How does a small helical protein hold a surface that mixes greasy side chains, exposed backbone and positive charge? That was the problem posed by this site on an Sm domain-containing protein from Pichia. Its helices and strands presented hydrophobic residues and arginines, and a long loop near its amino terminus offered a second surface.

The target sequence was: MSSGKSPVEVPKLEDEQTLNSSAAENMTLPLELIDQCIGKKVRAYLRYHQIYEGTLVGFDDLVNLVLDDVVEISSEETKKEAPIKRMLLSSRALTMIAPID

The starting design, a 94-residue minibinder, was: SALDKYILREFQNIYEDLAEVKDEALKDPKVAGLYVELYYAKINRVLSLTDTPIARRGKKILEAVNKFPTDEEKMDGFLVLLKQLIDHYEKVVQ

Folding the sequences together gives this model.
Amino acid sequence: MSSGKSPVEVPKLEDEQTLNSSAAENMTLPLELIDQCIGKKVRAYLRYHQIYEGTLVGFDDLVNLVLDDVVEISSEETKKEAPIKRMLLSSRALTMIAPID
Amino acid sequence: SALDKYILREFQNIYEDLAEVKDEALKDPKVAGLYVELYYAKINRVLSLTDTPIARRGKKILEAVNKFPTDEEKMDGFLVLLKQLIDHYEKVVQ
């Protein structure tokens, strides 16, 4: 069987067929994995090649982050700067996040 | 409208970012789920800027994609949904 890689089956946005998936209205995405990163050191990648490391203190349901003891590691020069005690990072600017503990 | 142009740009940016980082995210299963959570939130935020039939349908599709069995399928589904949203808003802006 040569199924290969099949395209994912995504409903069409402009179909007028029923949208009766009322179970989907139950807001069930709890951000569990991001929550598990609370208190851990993380690396946050932003647009325009900015990279920060700090301790994840909190986040909201839009994944805006609060980091503590933040150092920008984008370049060797920024790594030498004194840590920022607390920084708010907008989810709009954030492209990747990874734990580094 | 200006709002419609903003929405189009936001979906385009999310699409470009996800397409660029998806393969790297999938190399490390420890972070792949974090990318799924991040990009779900990003798409949902933009869909939440309006309350139109298209935005409501987009949210239901987003929820359905988020139930796909693997992180790779979820990210591929997000890209397909984003492409549909971009196509829609390109017509609206014109």

Every structure and effect described here came from computer prediction rather than measurement.

At the start, the binder's helix 2 lay against the target's folded body, helix 1 formed salt bridges with target Arg47 and Arg92, and helices 3 and 4 held the loop around target Val10 and Leu13. Each variant was made from the running best, initially this design.

L38F with G58Y was predicted to be strongly unfavorable. Binder Leu38, on helix 2, had nestled against target Val63, Leu94 and Thr95, while Gly58 on helix 3 only grazed target Leu13. The variant could not be placed reliably on the target. Crowding by either new ring was a plausible cause.

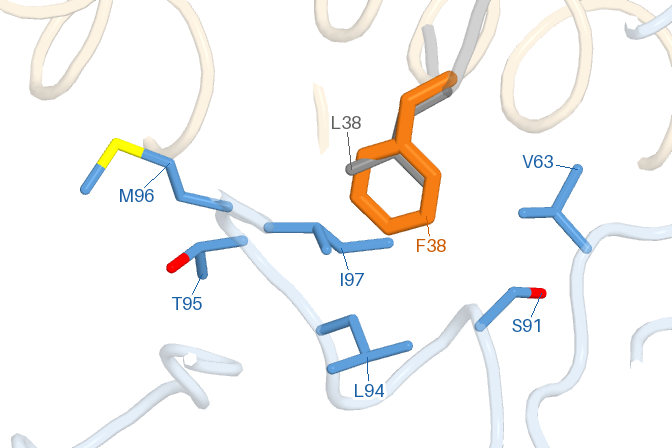
L38F, with the old side chain gray, the new one orange, and target residues including Val63, Leu94 and Thr95 blue. These views use one predicted model apiece and draw its polar contacts as dashes; a bond that most other predictions lack is treated as absent in the text.

Modelling placed D17E with V80S below the running best. On the binder's helix 1, Glu17 kept the salt bridge to target Arg47, and on helix 4, Ser80 still touched target Val10. The partners were unchanged, so the loss had no clear explanation, although serine offers a valine less nonpolar surface.

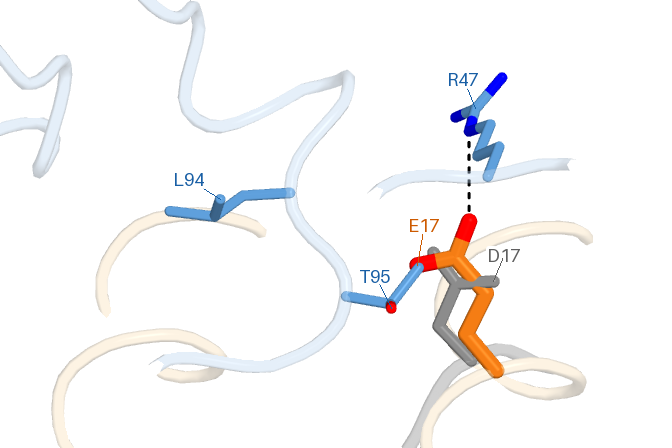
D17E beside target Arg47, Leu94 and Thr95.

When it came to F68Y with Q84F, predicted binding got worse. Binder Phe68, in a loop, had rested on target Val8 and Val10, and Gln84 on helix 4 had hydrogen-bonded to the backbone of target Pro11 and Leu13. Neither replacement held a steady contact, and the binder shifted. Phenylalanine's side chain cannot make those bonds, which may have loosened the target's loop.

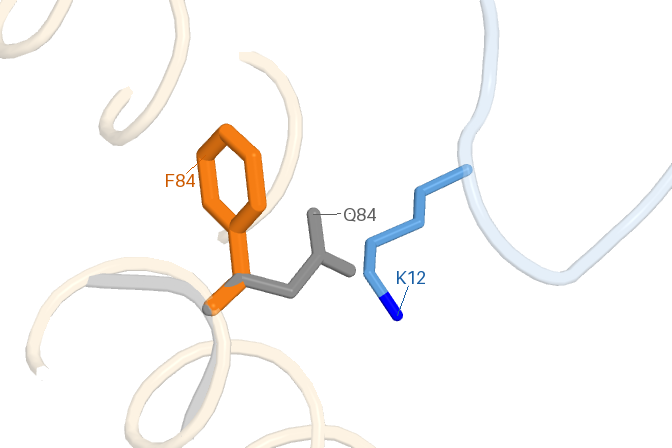
Q84F near target Lys12, with the old binder laid onto the new pose.

Computed binding strength for the E10P and Y40F variant seemed lower than for the running best. Binder Glu10, on helix 1, gave up its salt bridge to target Arg92, while Phe40 on helix 2 found new contacts with target Met27 and Leu29. The missing charge, or proline's disruption of a helix, probably outweighed that gain.

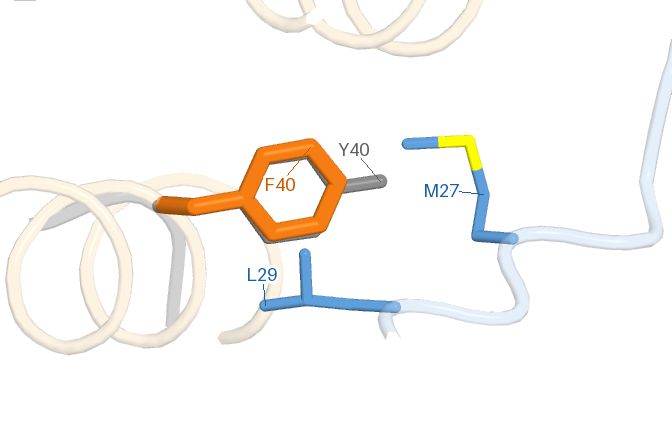
Y40F beside target Met27 and Leu29.

After L34V with L38Y, expected binding was sharply reduced. Binder Leu34 had covered target Leu33, Ile34 and Cys37, one helical turn from Leu38, and no dependable arrangement survived their replacement. An aromatic ring at binder position 38 had again accompanied a large loss, suggesting limited room, though the shorter Val34 could also have contributed.

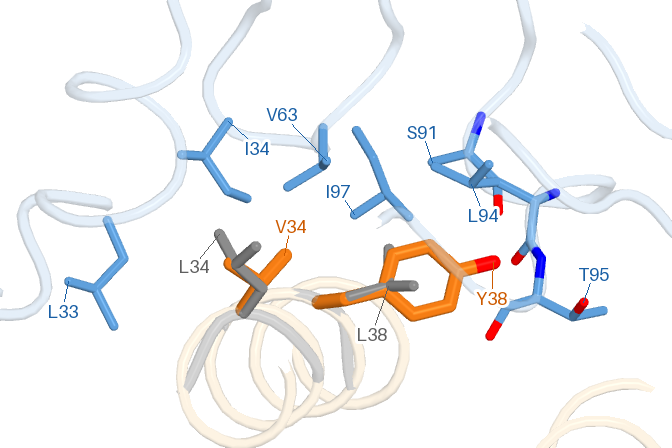
L38Y and L34V laid onto the earlier design's pose, near target Leu33, Ile34, Val63 and Leu94.

I61K with H88Y was unfavorable in the prediction. Binder Ile61 on helix 3 had touched target Pro11 and Leu13, and His88 on helix 4 had shared that leucine. Both replacements lost contact, and binder Gln84 lost its bonds to the target backbone. A charged lysine was likely a poor fit for this nonpolar cluster.

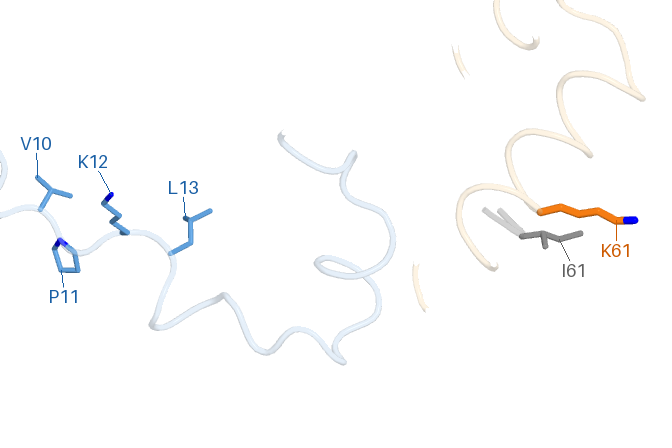
I61K beside target Val10, Pro11, Lys12 and Leu13.

The calculations put E37N with Q84F far below the running best. Binder Glu37, on helix 2, had hydrogen-bonded to the backbone of target Glu32, Leu33 and Ile34, at the start of a helix, where free amide groups suit a carboxylate. The variant had no convincing placement. Shorter, neutral asparagine may have lost that cap, but Q84F also removed a backbone-binding side chain.

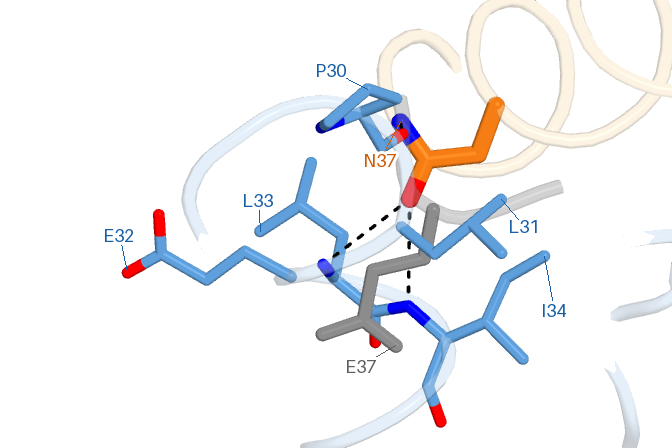
E37N beside target Leu31, Glu32, Leu33 and Ile34.

As for E10V with F68M, modelled binding got much worse. Binder Val10 could not keep the salt bridge to target Arg92, and binder Met68 touched target Val8 but no longer the target's Val10. A new hydrogen bond from binder Arg45 to target Ser91 apparently did not compensate. Both replacements of Glu10 had now accompanied losses, hinting that its charge mattered.

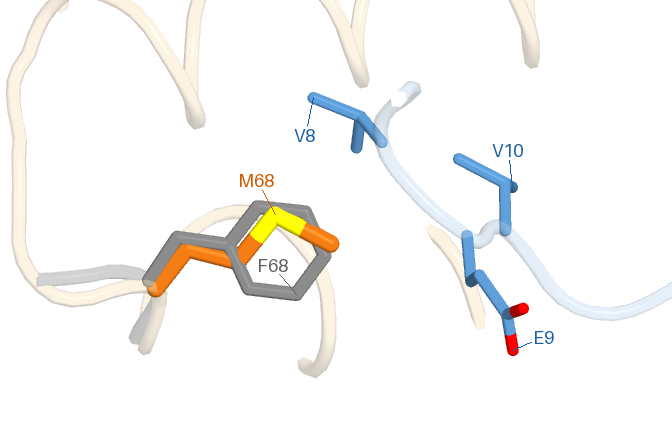
F68M beside target Val8, Glu9 and Val10.

Predicted binding strength for the Y6F and L47F variant seemed higher, and it became the running best. Binder Tyr6 on helix 1 had only brushed target Arg92, and Leu47 on helix 2 had no lasting contact. Neither phenylalanine engaged the target, so the effect was presumably indirect. The binder shifted, bringing its Asp17, Glu24 and Tyr39 against target Arg47, Met96 and Thr95, respectively, while its Tyr35 left Met96 and its Ile61 left the target's loop.

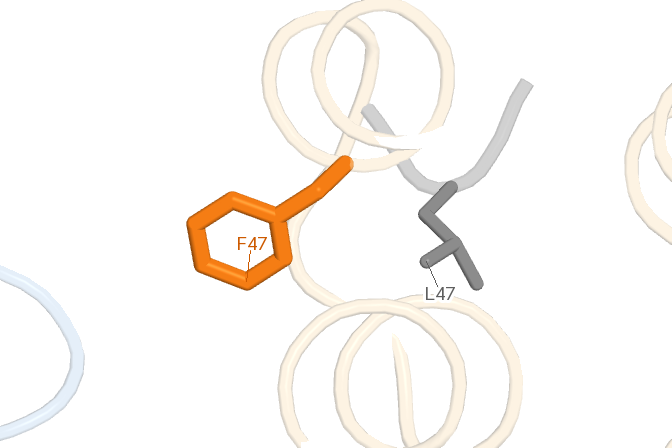
L47F, with no target residue close enough to be drawn.

Following E24N with R57P, computed binding was greatly reduced. On helix 1, binder Asn24 lost the contact with target Met96. On helix 3, Pro57 touched target Glu16 and Gln17, where arginine had touched Leu13 and Glu16. The binder moved, shedding contacts with target Ile97 and Pro99, perhaps because proline distorted its helix.

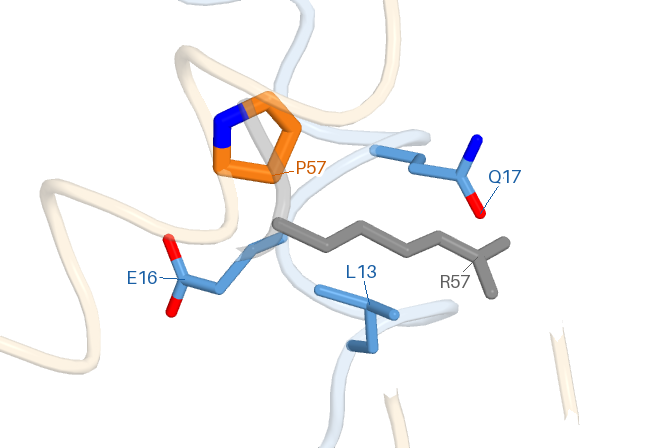
R57P near target Leu13, Glu16 and Gln17, with the old binder laid onto the new pose.

E37W with Y39L was modelled as unfavorable. Binder Trp37 spread across target Pro30, Leu31, Ile34, Val63 and Ile97, but lacked glutamate's hydrogen bonds. Nearby on helix 2, Leu39 lost tyrosine's bond to the backbone of target Thr95. Extra hydrophobic contact seemed a poor exchange for these polar interactions.

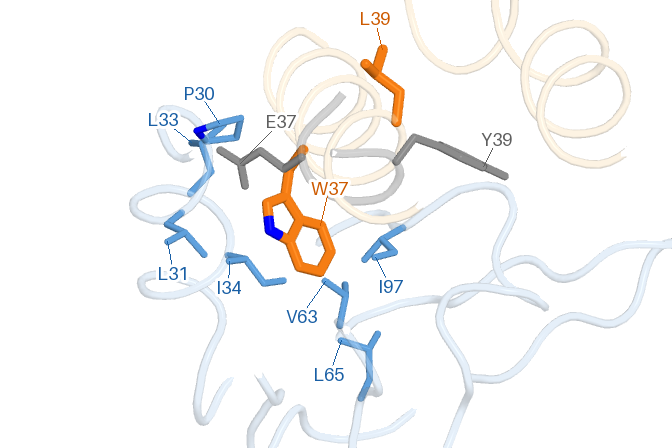
E37W and Y39L with target residues including Pro30, Leu31, Ile34, Val63 and Ile97.

Prediction placed P53K with F68N far below the running best. Binder Pro53 on helix 3 had skimmed target Glu16, which lysine did not hold. Binder Phe68 had no stable contact in this running best, and Asn68 scarcely reached target Val8. These small local changes explained little, but the binder shifted and lost contacts with target Thr95, Met96 and Pro99.

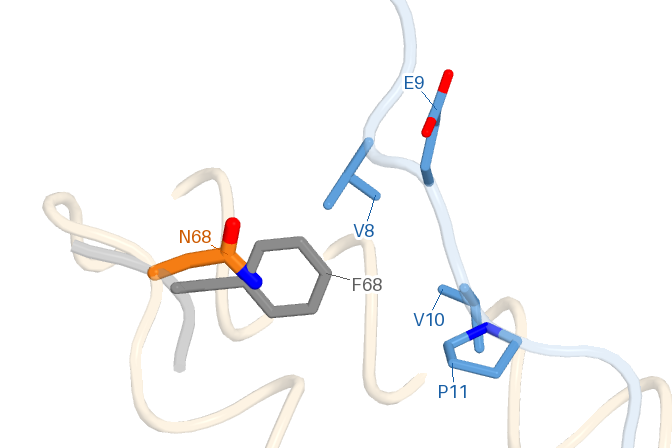
F68N near target Val8, Glu9, Val10 and Pro11.

With K42W and E63M, expected binding got far worse. Binder Lys42 on helix 2 had donated hydrogen bonds to the backbone of target Ser91 and Leu94, whereas Glu63 on helix 3 had no regular target partner. No reliable complex emerged. The likelier cause was the bulky tryptophan, which cannot bridge carbonyls as an ammonium group does.

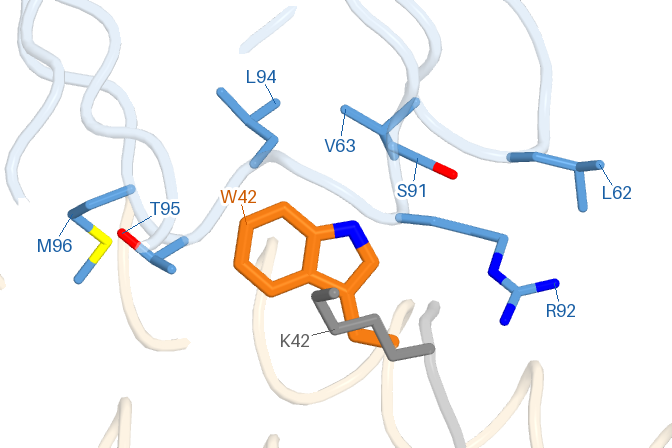
K42W among target residues including Ser91, Arg92 and Leu94.

Modelled binding strength for the R56E and Q84N variant seemed much lower than for the running best. Neither binder Arg56 on helix 3 nor Gln84 had been holding the target in that design. Asn84 gained a contact with target Leu13, but the binder moved and lost contacts with target Met96, Ile97 and Pro99. Why it moved was unclear.

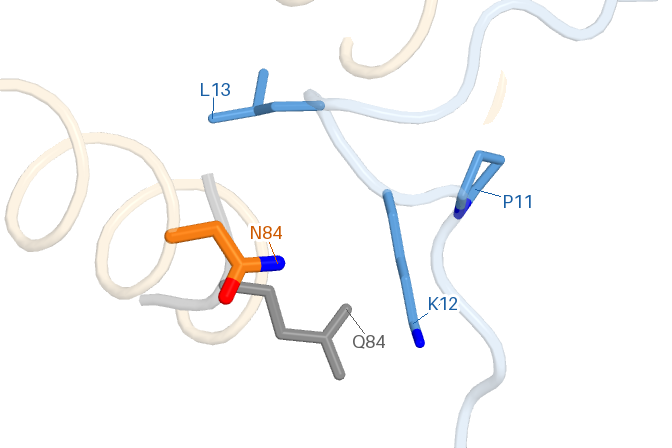
Q84N beside target Pro11, Lys12 and Leu13.

After I14R with V80A, predicted binding fell steeply. Binder position 14, on helix 1, had no persistent target contact before or after, while Ala80 regained a touch on target Val10. As the binder shifted, helix 1 lost packing against target Arg47 and Met96. Arginine may have disturbed the binder's own fold.

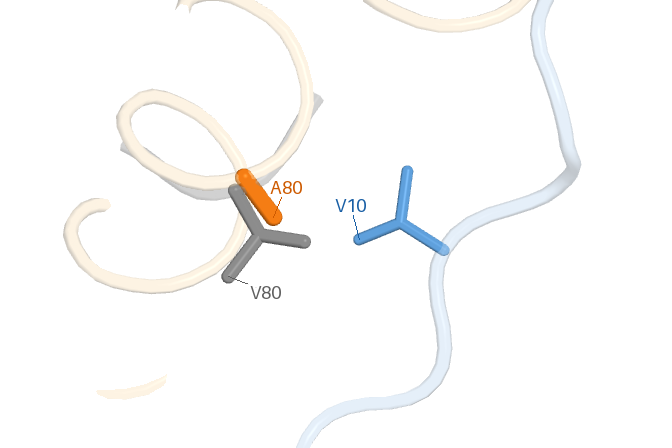
V80A beside target Val10.

K27N with N66F was computed to be strongly unfavorable. Neither binder position, on helices 1 and 3 respectively, had engaged the target, and Phe66 now reached target Pro30. Once more the binder shifted, gaining contacts at target Lys12 and Leu13 while losing others at Arg47, Met96 and Pro99. Recovering the loop at the expense of the strands appeared to be a bad trade.

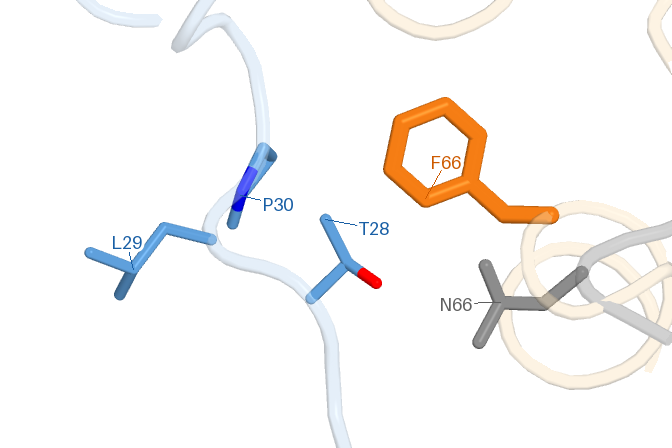
N66F beside target Thr28, Leu29 and Pro30.

Modelling placed Y35A with A41V above the running best, and both helix 2 mutations were carried forward. Binder Ala41 had only grazed target Asp61, Leu62 and Val63, whereas valine settled against Leu31, Leu62 and Val63. Binder position 35 had no steady contact either way. The binder shifted, its Ile54 and Arg57 gaining contacts on the target's loop, while most strand contacts survived. Valine plausibly filled a small hydrophobic gap, although removing the tyrosine may also have helped.

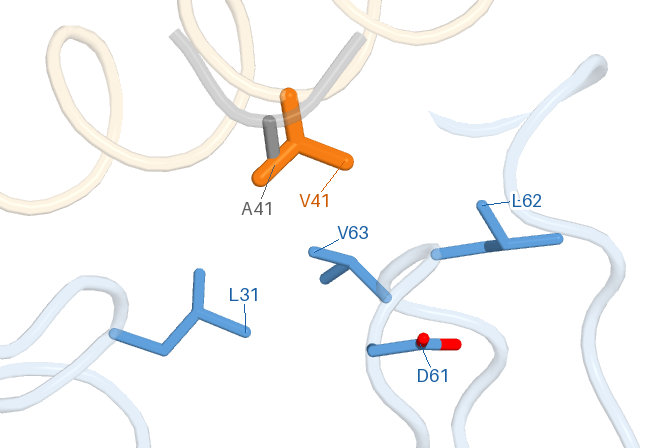
A41V beside target Leu31, Asp61, Leu62 and Val63.

When it came to D51N with V92A, predicted binding stayed about where it was, and the running best was retained. These binder positions, in a loop and on helix 4, held no target residue before or after. Elsewhere, binder His88 gained a hydrogen bond to target Glu14 and helix 1 lost some packing on target Arg47, changes that may have offset each other.

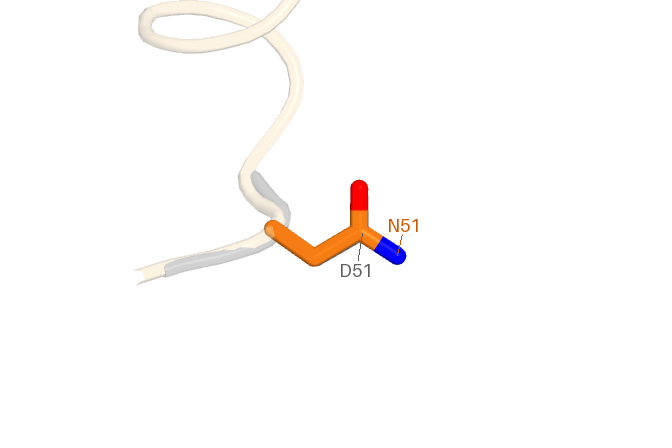
D51N, with no target residue near enough to be drawn.

Computed binding strength for the V65I and V80K variant seemed about level with the running best, so neither mutation was kept. On helix 3, binder Ile65 touched target Val10 as valine had. Binder Lys80 also kept that contact, and added packing and a backbone hydrogen bond at target Val8. Lysine's long hydrocarbon stem may have stood in for valine. Against those gains, binder Phe68 left target Val10, and binder His88 left target Leu13.

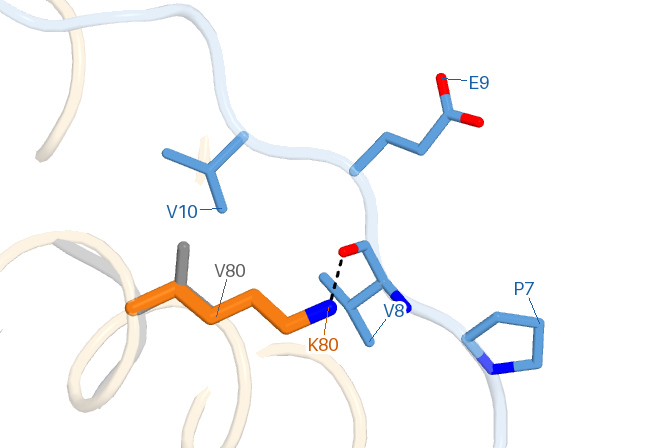
V80K beside target Pro7, Val8, Glu9 and Val10.

The best design overall therefore carried Y6F, Y35A, A41V and L47F. It was predicted to bind far better than the starting design, with a confidently modelled interface.

Its sequence was: SALDKFILREFQNIYEDLAEVKDEALKDPKVAGLAVELYYVKINRVFSLTDTPIARRGKKILEAVNKFPTDEEKMDGFLVLLKQLIDHYEKVVQ

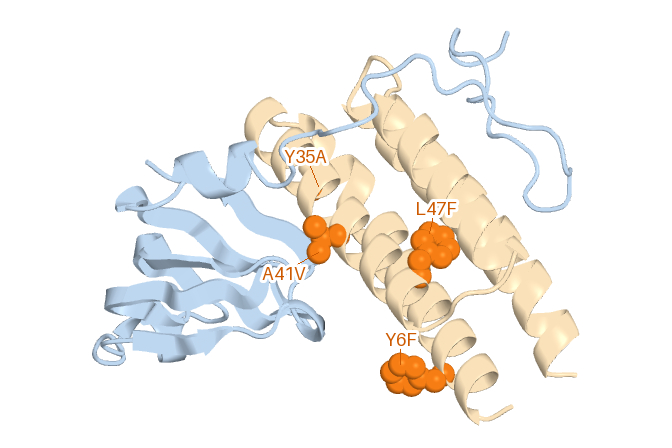
The whole final complex, with the target pale blue, the binder pale orange and the side chains that differ from the start as orange spheres.

So what did this target want? Since the mutations came in pairs, the answer for any single position remained an inference. The predictions favored an interface centred on the binder's helix 2, with aliphatic side chains of moderate size: Leu34 against target Leu33 and Ile34, Leu38 against target Val63 and Leu94, and Val41 against target Leu31 and Leu62. Around these, they favored polar groups that satisfied the target's backbone, with binder Glu37 capping a helix, Tyr39 reaching target Thr95, and Lys42 bridging target Ser91 and Leu94.

On one flank, the predictions favored acidic binder residues at positions 10 and 17, facing target Arg92 and Arg47, together with packing along the target strand from Thr95 to Pro99. On the other, they favored nonpolar surface at binder positions 61, 65, 68 and 80 for the target's loop, with binder Arg57 and Gln84 bonding to its backbone. They disfavored variants with aromatic rings at binder position 38, a charge at 61, new prolines in helices, or bulky hydrophobes in place of backbone-binding side chains. Above all, they favored holding the target's loop without letting go of its strands.